# Swap by swap: a nanobody against a virulence factor domain

The target is a virulence factor domain-containing protein from Alphaproteobacteria; the sequence shown may be one domain of it. The binder is a nanobody. Every structure and every binding effect described here is computed, and none has been measured in a laboratory.

Target sequence: MQVTIIYWRDIPSQVVSGTGRKKSKIMLSDRFQEAIDMAAMRDKSHESSDYLEGWRKENLSEFDETAEDITASVASGLEAKFDDELLRSFVTNGGWETR

Starting nanobody: QVQLVESGGGLAQAGGSLRLSCAASGRIFSNDYMAWFRQPPGKEREFVAAGRWGDGRTYYADSVKGRFTISRDNAKNTVYLQMNSLKPEDTAVYYCAATRGPAVVFSDLYDYWGQGTQVTVSS

In silico complex, binder last:
């Protein structure tokens, strides 16, 4: 089962599993899209081709669980990892991890 | 569930204009994206323009920026693509698409698709 995380730069926005019209997906909480919006505005990339180029996929694979179970598990992990302080640091760095 | 129906395609001369419409049935939420994609003859489907429903932010492929404008009418649940300064390379089947959440340029992440409307631009 393939799971995909959709990012803008390094900020996640949603988790998707499956393909085509049978996709299972979970939107992360609104704070993630708000962080993406703030990062894009801060970096002045929200009105340029740089904004569109910031969207990327990360494919995770090798899961035996159902699409719904694994999608929820990955989304829950992202919600827990990205507390408000971490998201704020990504926003300050234009959507990139500080490393 | 969302169903999408495109209209407004047809034949245009180079330099001309056309306006496509995409009527949506069903609910569109503030973070949903509605987008136009096109498939030129013998080529893969490509992104044209997208708008985020709630705040009206718009995004354009470089090849159409400044010539095409995406807009919406919330009361009619309809998205438009105003195509000005048309070129022969704009010839394609144009598809309206919608998704829950940000998919912007990734066609495989759009959940709902219209049947397509043909646009043909002659020189």
């Amino acid at each position: 089962m393939q799971v995909t995380i959709i990012y803008w730069r390094d900020i996640p926005s949603q988790v998707v599993s499956g393909t085509g019209r049978k996709k299972s997906k979970i939107m992360l909480s609104d704070r993630f899209q708000e962080a993406i919006d703030m990062a894009a505005m801060r970096d002045k990339s929200h009105e340029s081709s740089d904004y569109l180029e910031g969207w990327r996929k990360e494919n995770l694979s090798e899961f035996d669980e159902t699409a719904e179970d694994i999608t929820a598990s990955v989304a829950s992990g992202l919600e827990a990892k990205f507390d408000d302080e971490l998201l704020r640091s990504f926003v300050t760095n234009g959507g990139w991890e500080t490393r | 569930q969302v169903q999408l129906v495109e209209s407004g395609g047809g034949l245009a001369q180079a330099g001309g204009s056309l306006r496509l419409s995409c009527a949506a049935s069903g609910r569109i939420f503030s973070n949903d994206y509605m987008a136009w994609f096109r498939q030129p003859p013998g080529k893969e489907r490509e992104f044209v323009a997208a708008g985020r429903w709630g705040d009206g932010r718009t995004y354009y492929a470089d090849s159409v920026k400044g010539r095409f404008t995406i807009s919406r009418d919330n009361a009619k649940n309809t998205v438009y693509l105003q195509m000005n300064s048309l070129k022969p390379e704009d010839t394609a089947v144009y598809y309206c698409a919608a998704t829950r959440g940000p998919a912007v340029v990734f066609s495989d992440l759009y959940d709902y698709w219209g049947q397509g409307t043909q646009v043909t631009v002659s020189s």

Residues are numbered sequentially along each chain, not by an antibody scheme. In the starting model, the nanobody sits on a surface built from target helices (Q33, I36, D37, Y51, L52) and strands (I6, Q14, K25, M27, W55, R56, K57). CDR2 supplies R52, in a salt bridge with target D37, and Y59, packed on Y51 and L52. CDR3 supplies most of the rest: F106 lies against W55, R56 and K57, while D108 and D111 form salt bridges with K57 and K25. Each variant below is compared with the parent sequence, the best design so far.

## 1. R57S and L109F

Q: In the parent sequence, R57 (CDR2) packs on target D37, and L109 (CDR3) packs on I6 and V16. What happens with R57S and L109F together?

A: Predicted affinity falls sharply, so the parent sequence stays. The model gives no dependable placement for the new side chains. Serine is short and uncharged, so it probably gives up what arginine offers acidic D37, but the pair cannot show which swap does the harm.

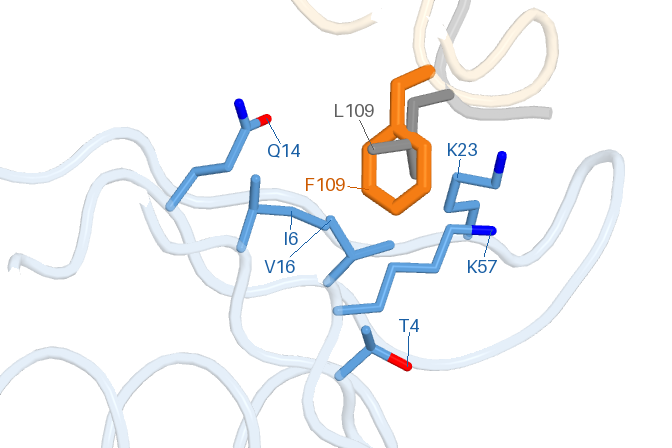
Close-up of L109F, with the old side chain gray, the new one orange and target residues, including I6, V16 and K57, blue. Throughout, dashed lines are the polar contacts of just the one model drawn; a bond that most other predictions lack is treated as absent in the text.

## 2. P102I and F106R

Q: Both positions are in CDR3. P102 makes a backbone H-bond to target Q14 and packs on M27 and W55; F106 packs on W55, R56 and K57. What do P102I and F106R do?

A: The variant scores far below the parent sequence in predicted binding and is dropped. Its interface is not reliably placed. A likely problem is charge: R106 brings a positive group to a spot lined by R56 and K57. The effect of P102I alone stays hidden.

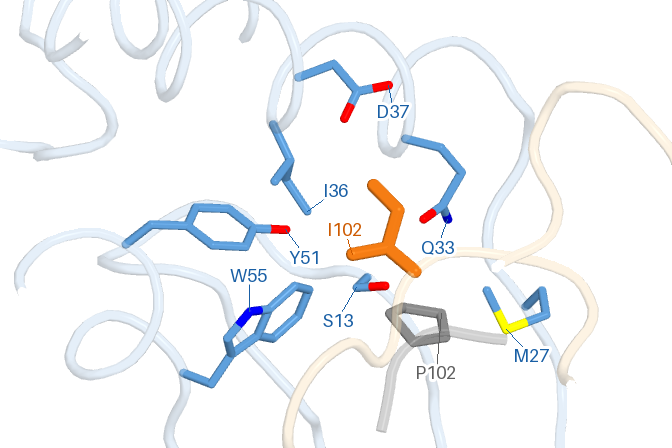
Close-up of P102I, with target residues including M27, Q33, I36, Y51 and W55.

## 3. R57L and F106L

Q: Suppose R57 and F106 both become leucine, greasy but neither charged nor aromatic. How does the pair R57L and F106L fare?

A: Predicted binding is reduced, and the parent sequence is kept. No trustworthy new contacts can be read. Leucine cannot offer D37 a positive charge or W55 an aromatic partner, and either loss may contribute.

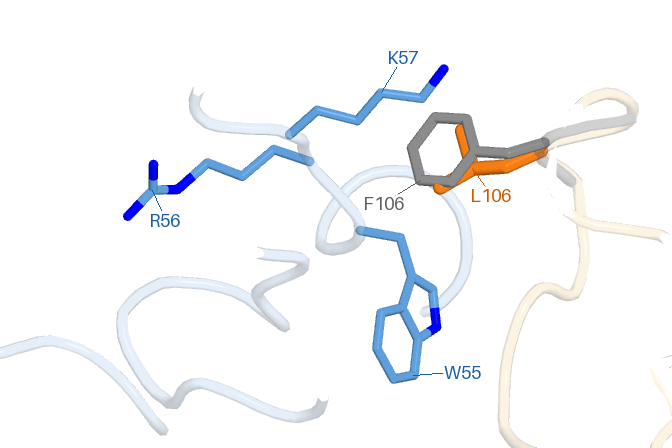
Close-up of F106L, with target residues W55, R56 and K57.

## 4. P102W and F106G

Q: P102W puts a large aromatic ring near target M27 and W55, while F106G removes one beside W55, R56 and K57. Can one make up for the other?

A: No: the combination is computed to be strongly unfavorable, and the parent sequence stands. The new pose is uncertain. Glycine has no side chain to cover W55, which probably costs packing, though the bulk of W102 could also be at fault.

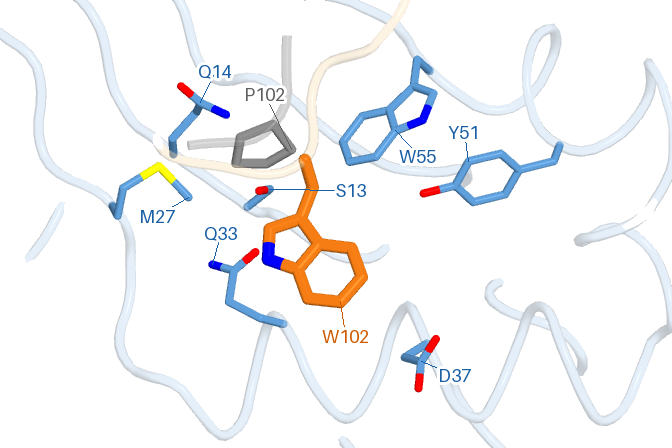
Close-up of P102W, with target residues including Q14, M27, Q33, Y51 and W55.

## 5. T99Q and R100Y

Q: At the start of CDR3, T99 makes an H-bond to target K25, and R100 makes a backbone H-bond to the same lysine. What follows from T99Q and R100Y?

A: Predicted affinity is about unchanged, so the parent sequence is retained. Q99 only grazes Q14 and K25, while Y100 packs on M27. Perhaps the new packing offsets the lost H-bonds; taking a positive arginine away from K25 may also help.

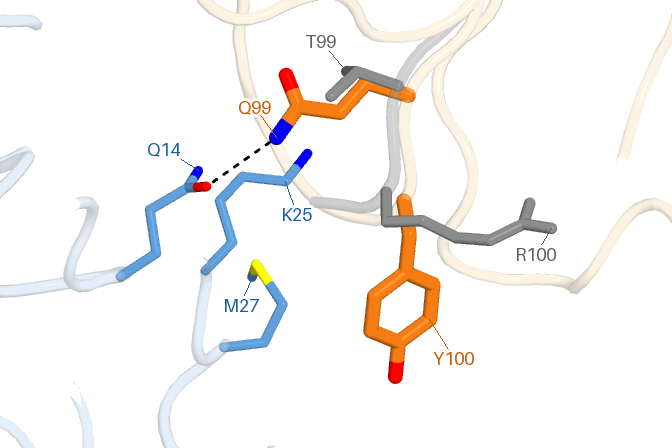
Close-up of R100Y and T99Q, with target residues Q14, K25 and M27.

## 6. R52I and R100P

Q: R52 (CDR2) forms a salt bridge with target D37, and R100 (CDR3) makes a backbone H-bond to K25. What if they become isoleucine and proline?

A: The result is a predicted loss, and neither swap is carried forward. The variant's contacts cannot be read with confidence. Isoleucine has no charge with which to answer D37, a plausible cause, although R100P may share the blame.

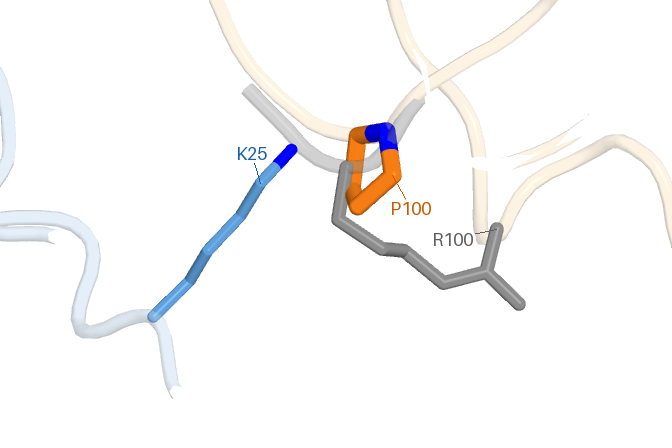
Close-up of R100P, with target residue K25.

## 7. V104I and L109F

Q: V104 packs on target W55, and L109 packs on I6 and V16; both are in CDR3. How do the larger side chains of V104I and L109F perform?

A: This variant scores below the parent sequence in predicted binding, and the parent remains. Again the pose is not dependable. The added bulk may fit poorly in an already packed region, but the two positions are not separated here.

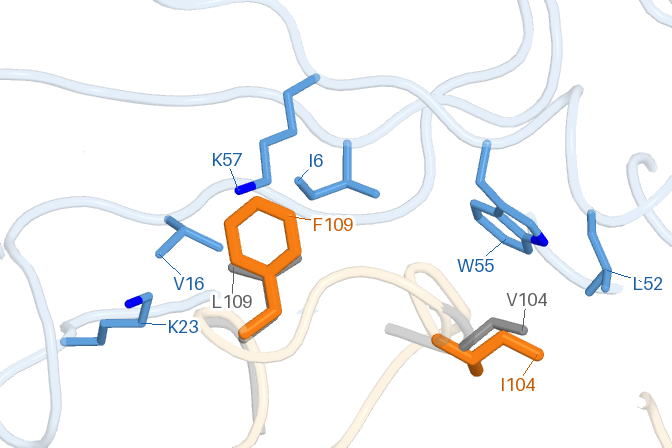
Close-up of L109F and V104I, laid onto the earlier design's pose, with target residues including I6, V16, L52 and W55.

## 8. Y59F and P102S

Q: Y59F removes only a hydroxyl from a CDR2 ring resting on target Y51 and L52. P102S puts a small polar side chain near Q14, M27 and W55. What is the combined effect?

A: Predicted binding is essentially unchanged, and the parent sequence stays. F59 keeps the packing on Y51 and L52, which suggests that the ring matters more than the hydroxyl. S102 trades its old contacts with Q14 and M27 for an H-bond to Q33, still touching W55. Nearby, R57 leaves D37 and its side chain H-bonds to the backbone of H46.

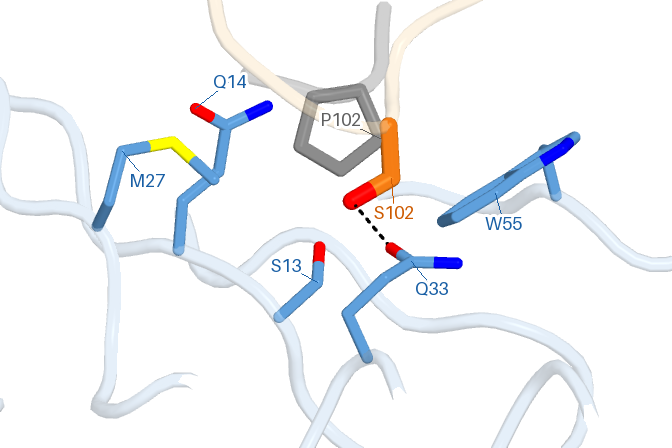
Close-up of P102S, with target residues including Q14, M27, Q33 and W55.

## 9. P102L and L109V

Q: Now P102 becomes leucine, while L109, packed on target I6 and V16, becomes the smaller valine. Does the pair P102L and L109V help?

A: Yes, predicted affinity rises, and this variant becomes the new parent sequence. L102 packs on Q33, I36 and W55 and makes a backbone H-bond to Y51; V109 packs on Q14. A103 and V105 now reach W55, though T99 loses its H-bond to K25. Leucine's greasy bulk probably suits I36 and W55, but L109V was never tested apart from it.

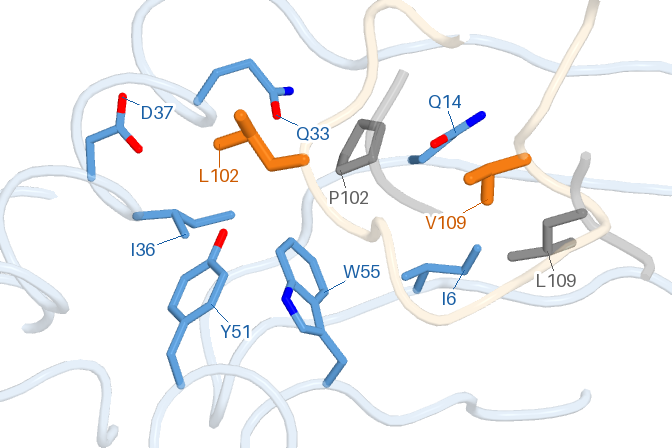
Close-up of P102L and L109V, with target residues including I6, Q14, Q33, I36, Y51 and W55.

## 10. L102P and Y110D

Q: L102P restores the starting residue at a position now packed on target Q33, I36 and W55. Y110D changes a CDR3 tyrosine that only brushes K25. What happens?

A: Predicted binding is greatly reduced, so L102 and Y110 both stay. No reliable pose shows what replaces the old contacts. Losing leucine's packing is one likely cost; Y110's slight contact with K25 does not explain how large the fall is.

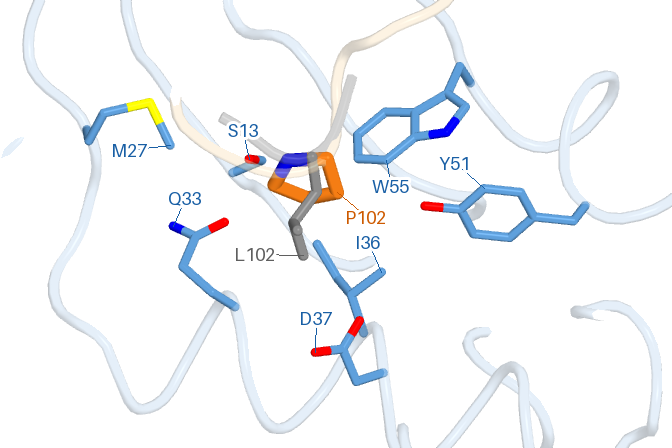
Close-up of L102P, with target residues including M27, Q33, I36, Y51 and W55.

## 11. Y59I and V104I

Q: Y59I exchanges an aromatic ring for a branched greasy chain against target Y51 and L52. V104I enlarges a side chain that only just meets L52. Is the pair an advance?

A: It is computed to be unfavorable, and the parent sequence holds. Yet I59 still packs on Y51 and L52, and I104 packs more fully on L52. The contact list does not explain the drop; loss of the aromatic ring is one possibility.

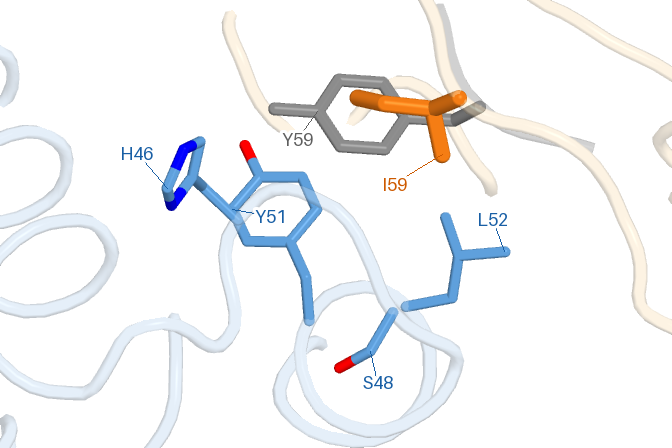
Close-up of Y59I, with target residues H46, S48, Y51 and L52.

## 12. D108E and V109L

Q: D108E lengthens an acidic side chain that is paired with target K57, and V109L restores the starting leucine. What do they do together?

A: Predicted affinity falls, and the parent sequence is unchanged. E108 keeps the salt bridge with K57 and adds a backbone H-bond to K23. L109 moves from Q14 to I6 and makes a backbone H-bond to K25, but L102 loses its backbone H-bond to Y51. Since the acid still pairs with K57, the larger L109 may be the poorer fit.

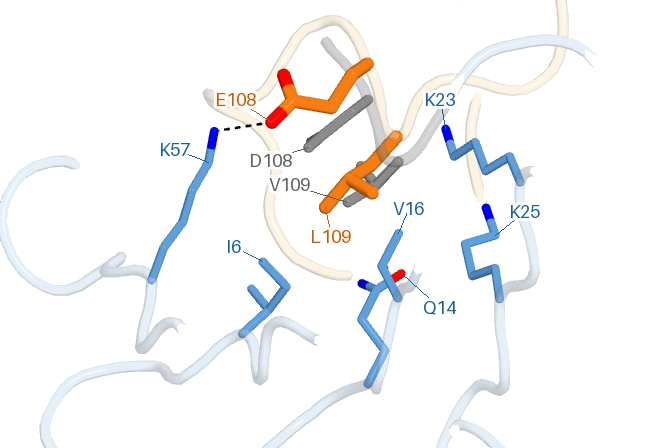
Close-up of V109L and D108E, with target residues including I6, Q14, K23, K25 and K57.

## 13. R57Y and Y59Q

Q: In this parent sequence, R57 forms a salt bridge with target D37, beside Y59 on Y51 and L52. What if they become tyrosine and glutamine?

A: The variant scores far below its parent in predicted binding and is set aside. Y57 turns to H46, packing on it and making a side-chain H-bond to its backbone, while Q59 still packs on Y51 and L52. CDR3 gains backbone H-bonds to K23 and K25 but loses the one from L102 to Y51. The lost charge pairing with D37 is a reasonable suspect.

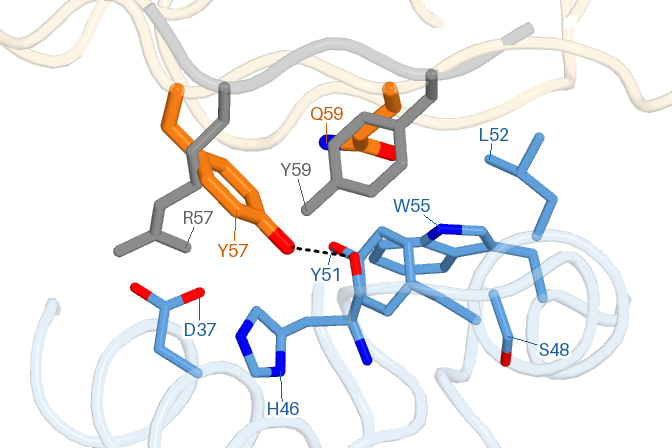
Close-up of Y59Q and R57Y, with target residues including D37, H46, Y51 and L52.

## 14. Y33N and G54S

Q: Y33 (CDR1) and G54 (CDR2) have no steady contact with the target. Can Y33N and G54S matter at all?

A: They do in the model: there is a predicted gain, and the variant becomes the new parent sequence. N33 and S54 also lack steady target contacts, so the interface does not explain the improvement. An effect on the nanobody's own loops is possible but not shown.

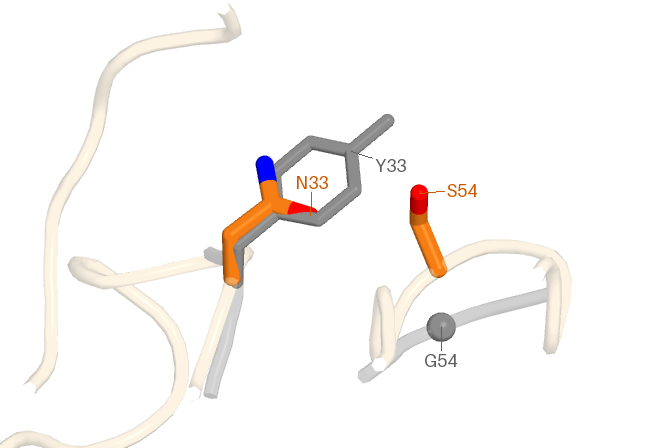
Close-up of Y33N and G54S, with no target residue close enough to be drawn.

## 15. A103F and F106Y

Q: A103 packs on target W55, and F106 covers I6, W55, R56 and K57. A103F adds a ring; F106Y adds a hydroxyl. What is the outcome?

A: Predicted binding is reduced, and the parent sequence continues. Y106 keeps all of F106's packing and adds side-chain H-bonds to the backbone of W55 and R56. F103, however, packs on Y51 and L52 instead of W55, and D108 loses its backbone H-bond to K25. The bulk of F103 may disturb the loop, so extra contacts need not mean a better score.

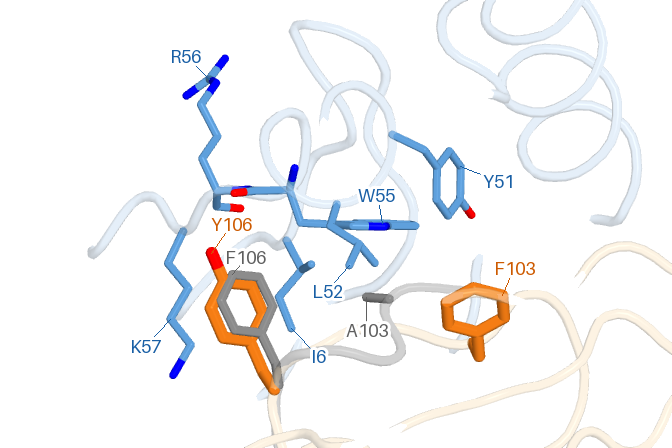
Close-up of F106Y and A103F, with target residues including I6, Y51, L52, W55, R56 and K57.

## 16. A103V and D108E

Q: A103V is a much smaller enlargement beside target W55. D108E returns, this time without a change at 109. How does this pair do?

A: Predicted affinity rises, making this the new parent sequence. V103 makes backbone H-bonds to Y51 and W55. E108 keeps its salt bridge with K57, while its backbone H-bond shifts from K25 to K23. F47 now packs on L52, R57 on M41 and V104 on W55. Modest greasy bulk at 103 may favor this closer packing, but the two swaps share the credit.

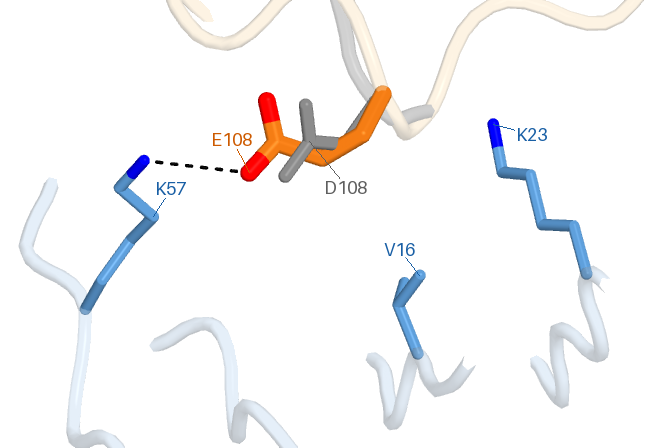
Close-up of D108E, with target residues V16, K23 and K57.

## 17. L102P and E108D

Q: L102P and E108D both bring back starting residues. Does the parent sequence still depend on the newer ones?

A: The reversal is a predicted loss, so L102 and E108 stay. D108 keeps both the salt bridge with K57 and the backbone H-bond to K23. P102 packs on M27 and W55, giving up Q33 and I36, while contacts from R57 to M41 and from V105 to W55 disappear. With the acid's contacts intact, the smaller proline is the likelier weakness.

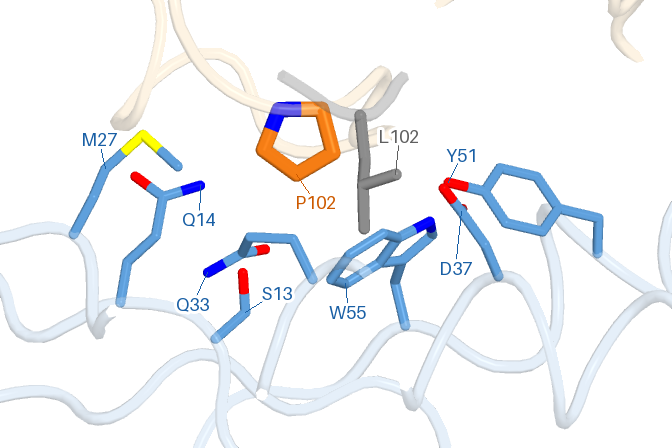
Close-up of L102P, with target residues including M27, Q33, Y51 and W55.

## 18. D32Y and D55K

Q: D32 (CDR1) and D55 (CDR2) make no steady target contact. D55K places a positive charge near target D37. Do D32Y and D55K improve matters?

A: Predicted binding is about unchanged, and the parent sequence is kept. Y32 finds no steady contact, and K55 barely reaches D37. Opposite charge probably adds little when the contact is so slight.

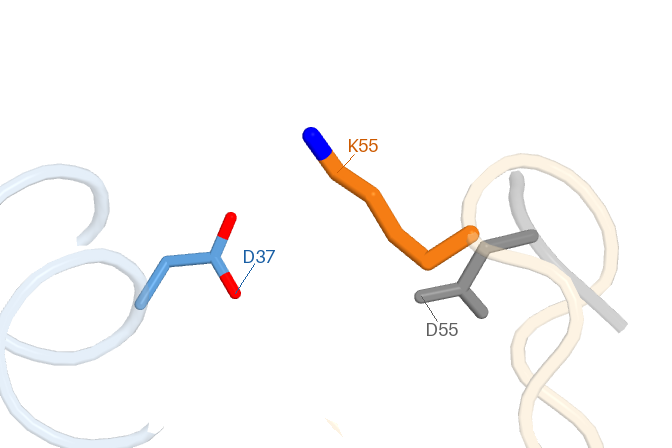
Close-up of D55K, with target residue D37.

## The final design

The best design is the parent sequence from variant 16. It carries Y33N, G54S, P102L, A103V, D108E and L109V, and scores far above the starting nanobody in predicted binding.

Final nanobody: QVQLVESGGGLAQAGGSLRLSCAASGRIFSNDNMAWFRQPPGKEREFVAAGRWSDGRTYYADSVKGRFTISRDNAKNTVYLQMNSLKPEDTAVYYCAATRGLVVVFSEVYDYWGQGTQVTVSS

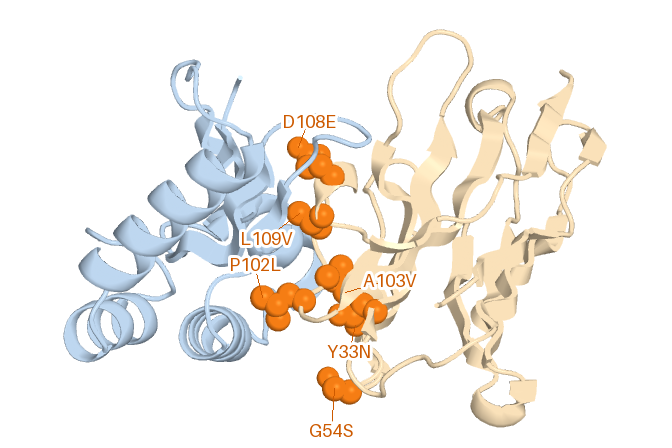
The whole final complex, with the target pale blue, the binder pale orange and the side chains that differ from the start shown as orange spheres.

## What this target wants from a binder

The predictions favor a greasy, well-filled CDR3 center held between charged contacts. At 102, leucine suits Q33, I36 and W55; proline scores lower in both reversals, though each included a second swap. At 106, an aromatic ring over W55 looks valuable: arginine, leucine and glycine all appear in losing pairs. Tyrosine does too, despite keeping the contacts, so phenylalanine is the safer choice.

Size matters nearby. Valine is favored at 103, where phenylalanine sits in a losing pair, and at 109, where phenylalanine and a return to leucine do. Isoleucine at 104 appears only in losing pairs.

Charge should complement the target. An acid at 108 pairs with K57, and glutamate is in the best design, though aspartate makes the same salt bridge. D111 pairs with K25 and was never varied. In CDR2, the predictions favor keeping R52 opposite D37 and arginine at 57, whose replacements all fall in losing pairs. At 59, an aromatic ring on Y51 and L52 is the cautious choice: phenylalanine is tolerated, while isoleucine and glutamine come with losses.

What to avoid, then, is positive charge beside R56 and K57, lost packing over W55, and oversized side chains at 103 or 109. Because swaps came in pairs, these remain tendencies rather than proven single effects. The gain from N33 and S54, which do not steadily touch the target, is a reminder that contacts alone do not explain every prediction.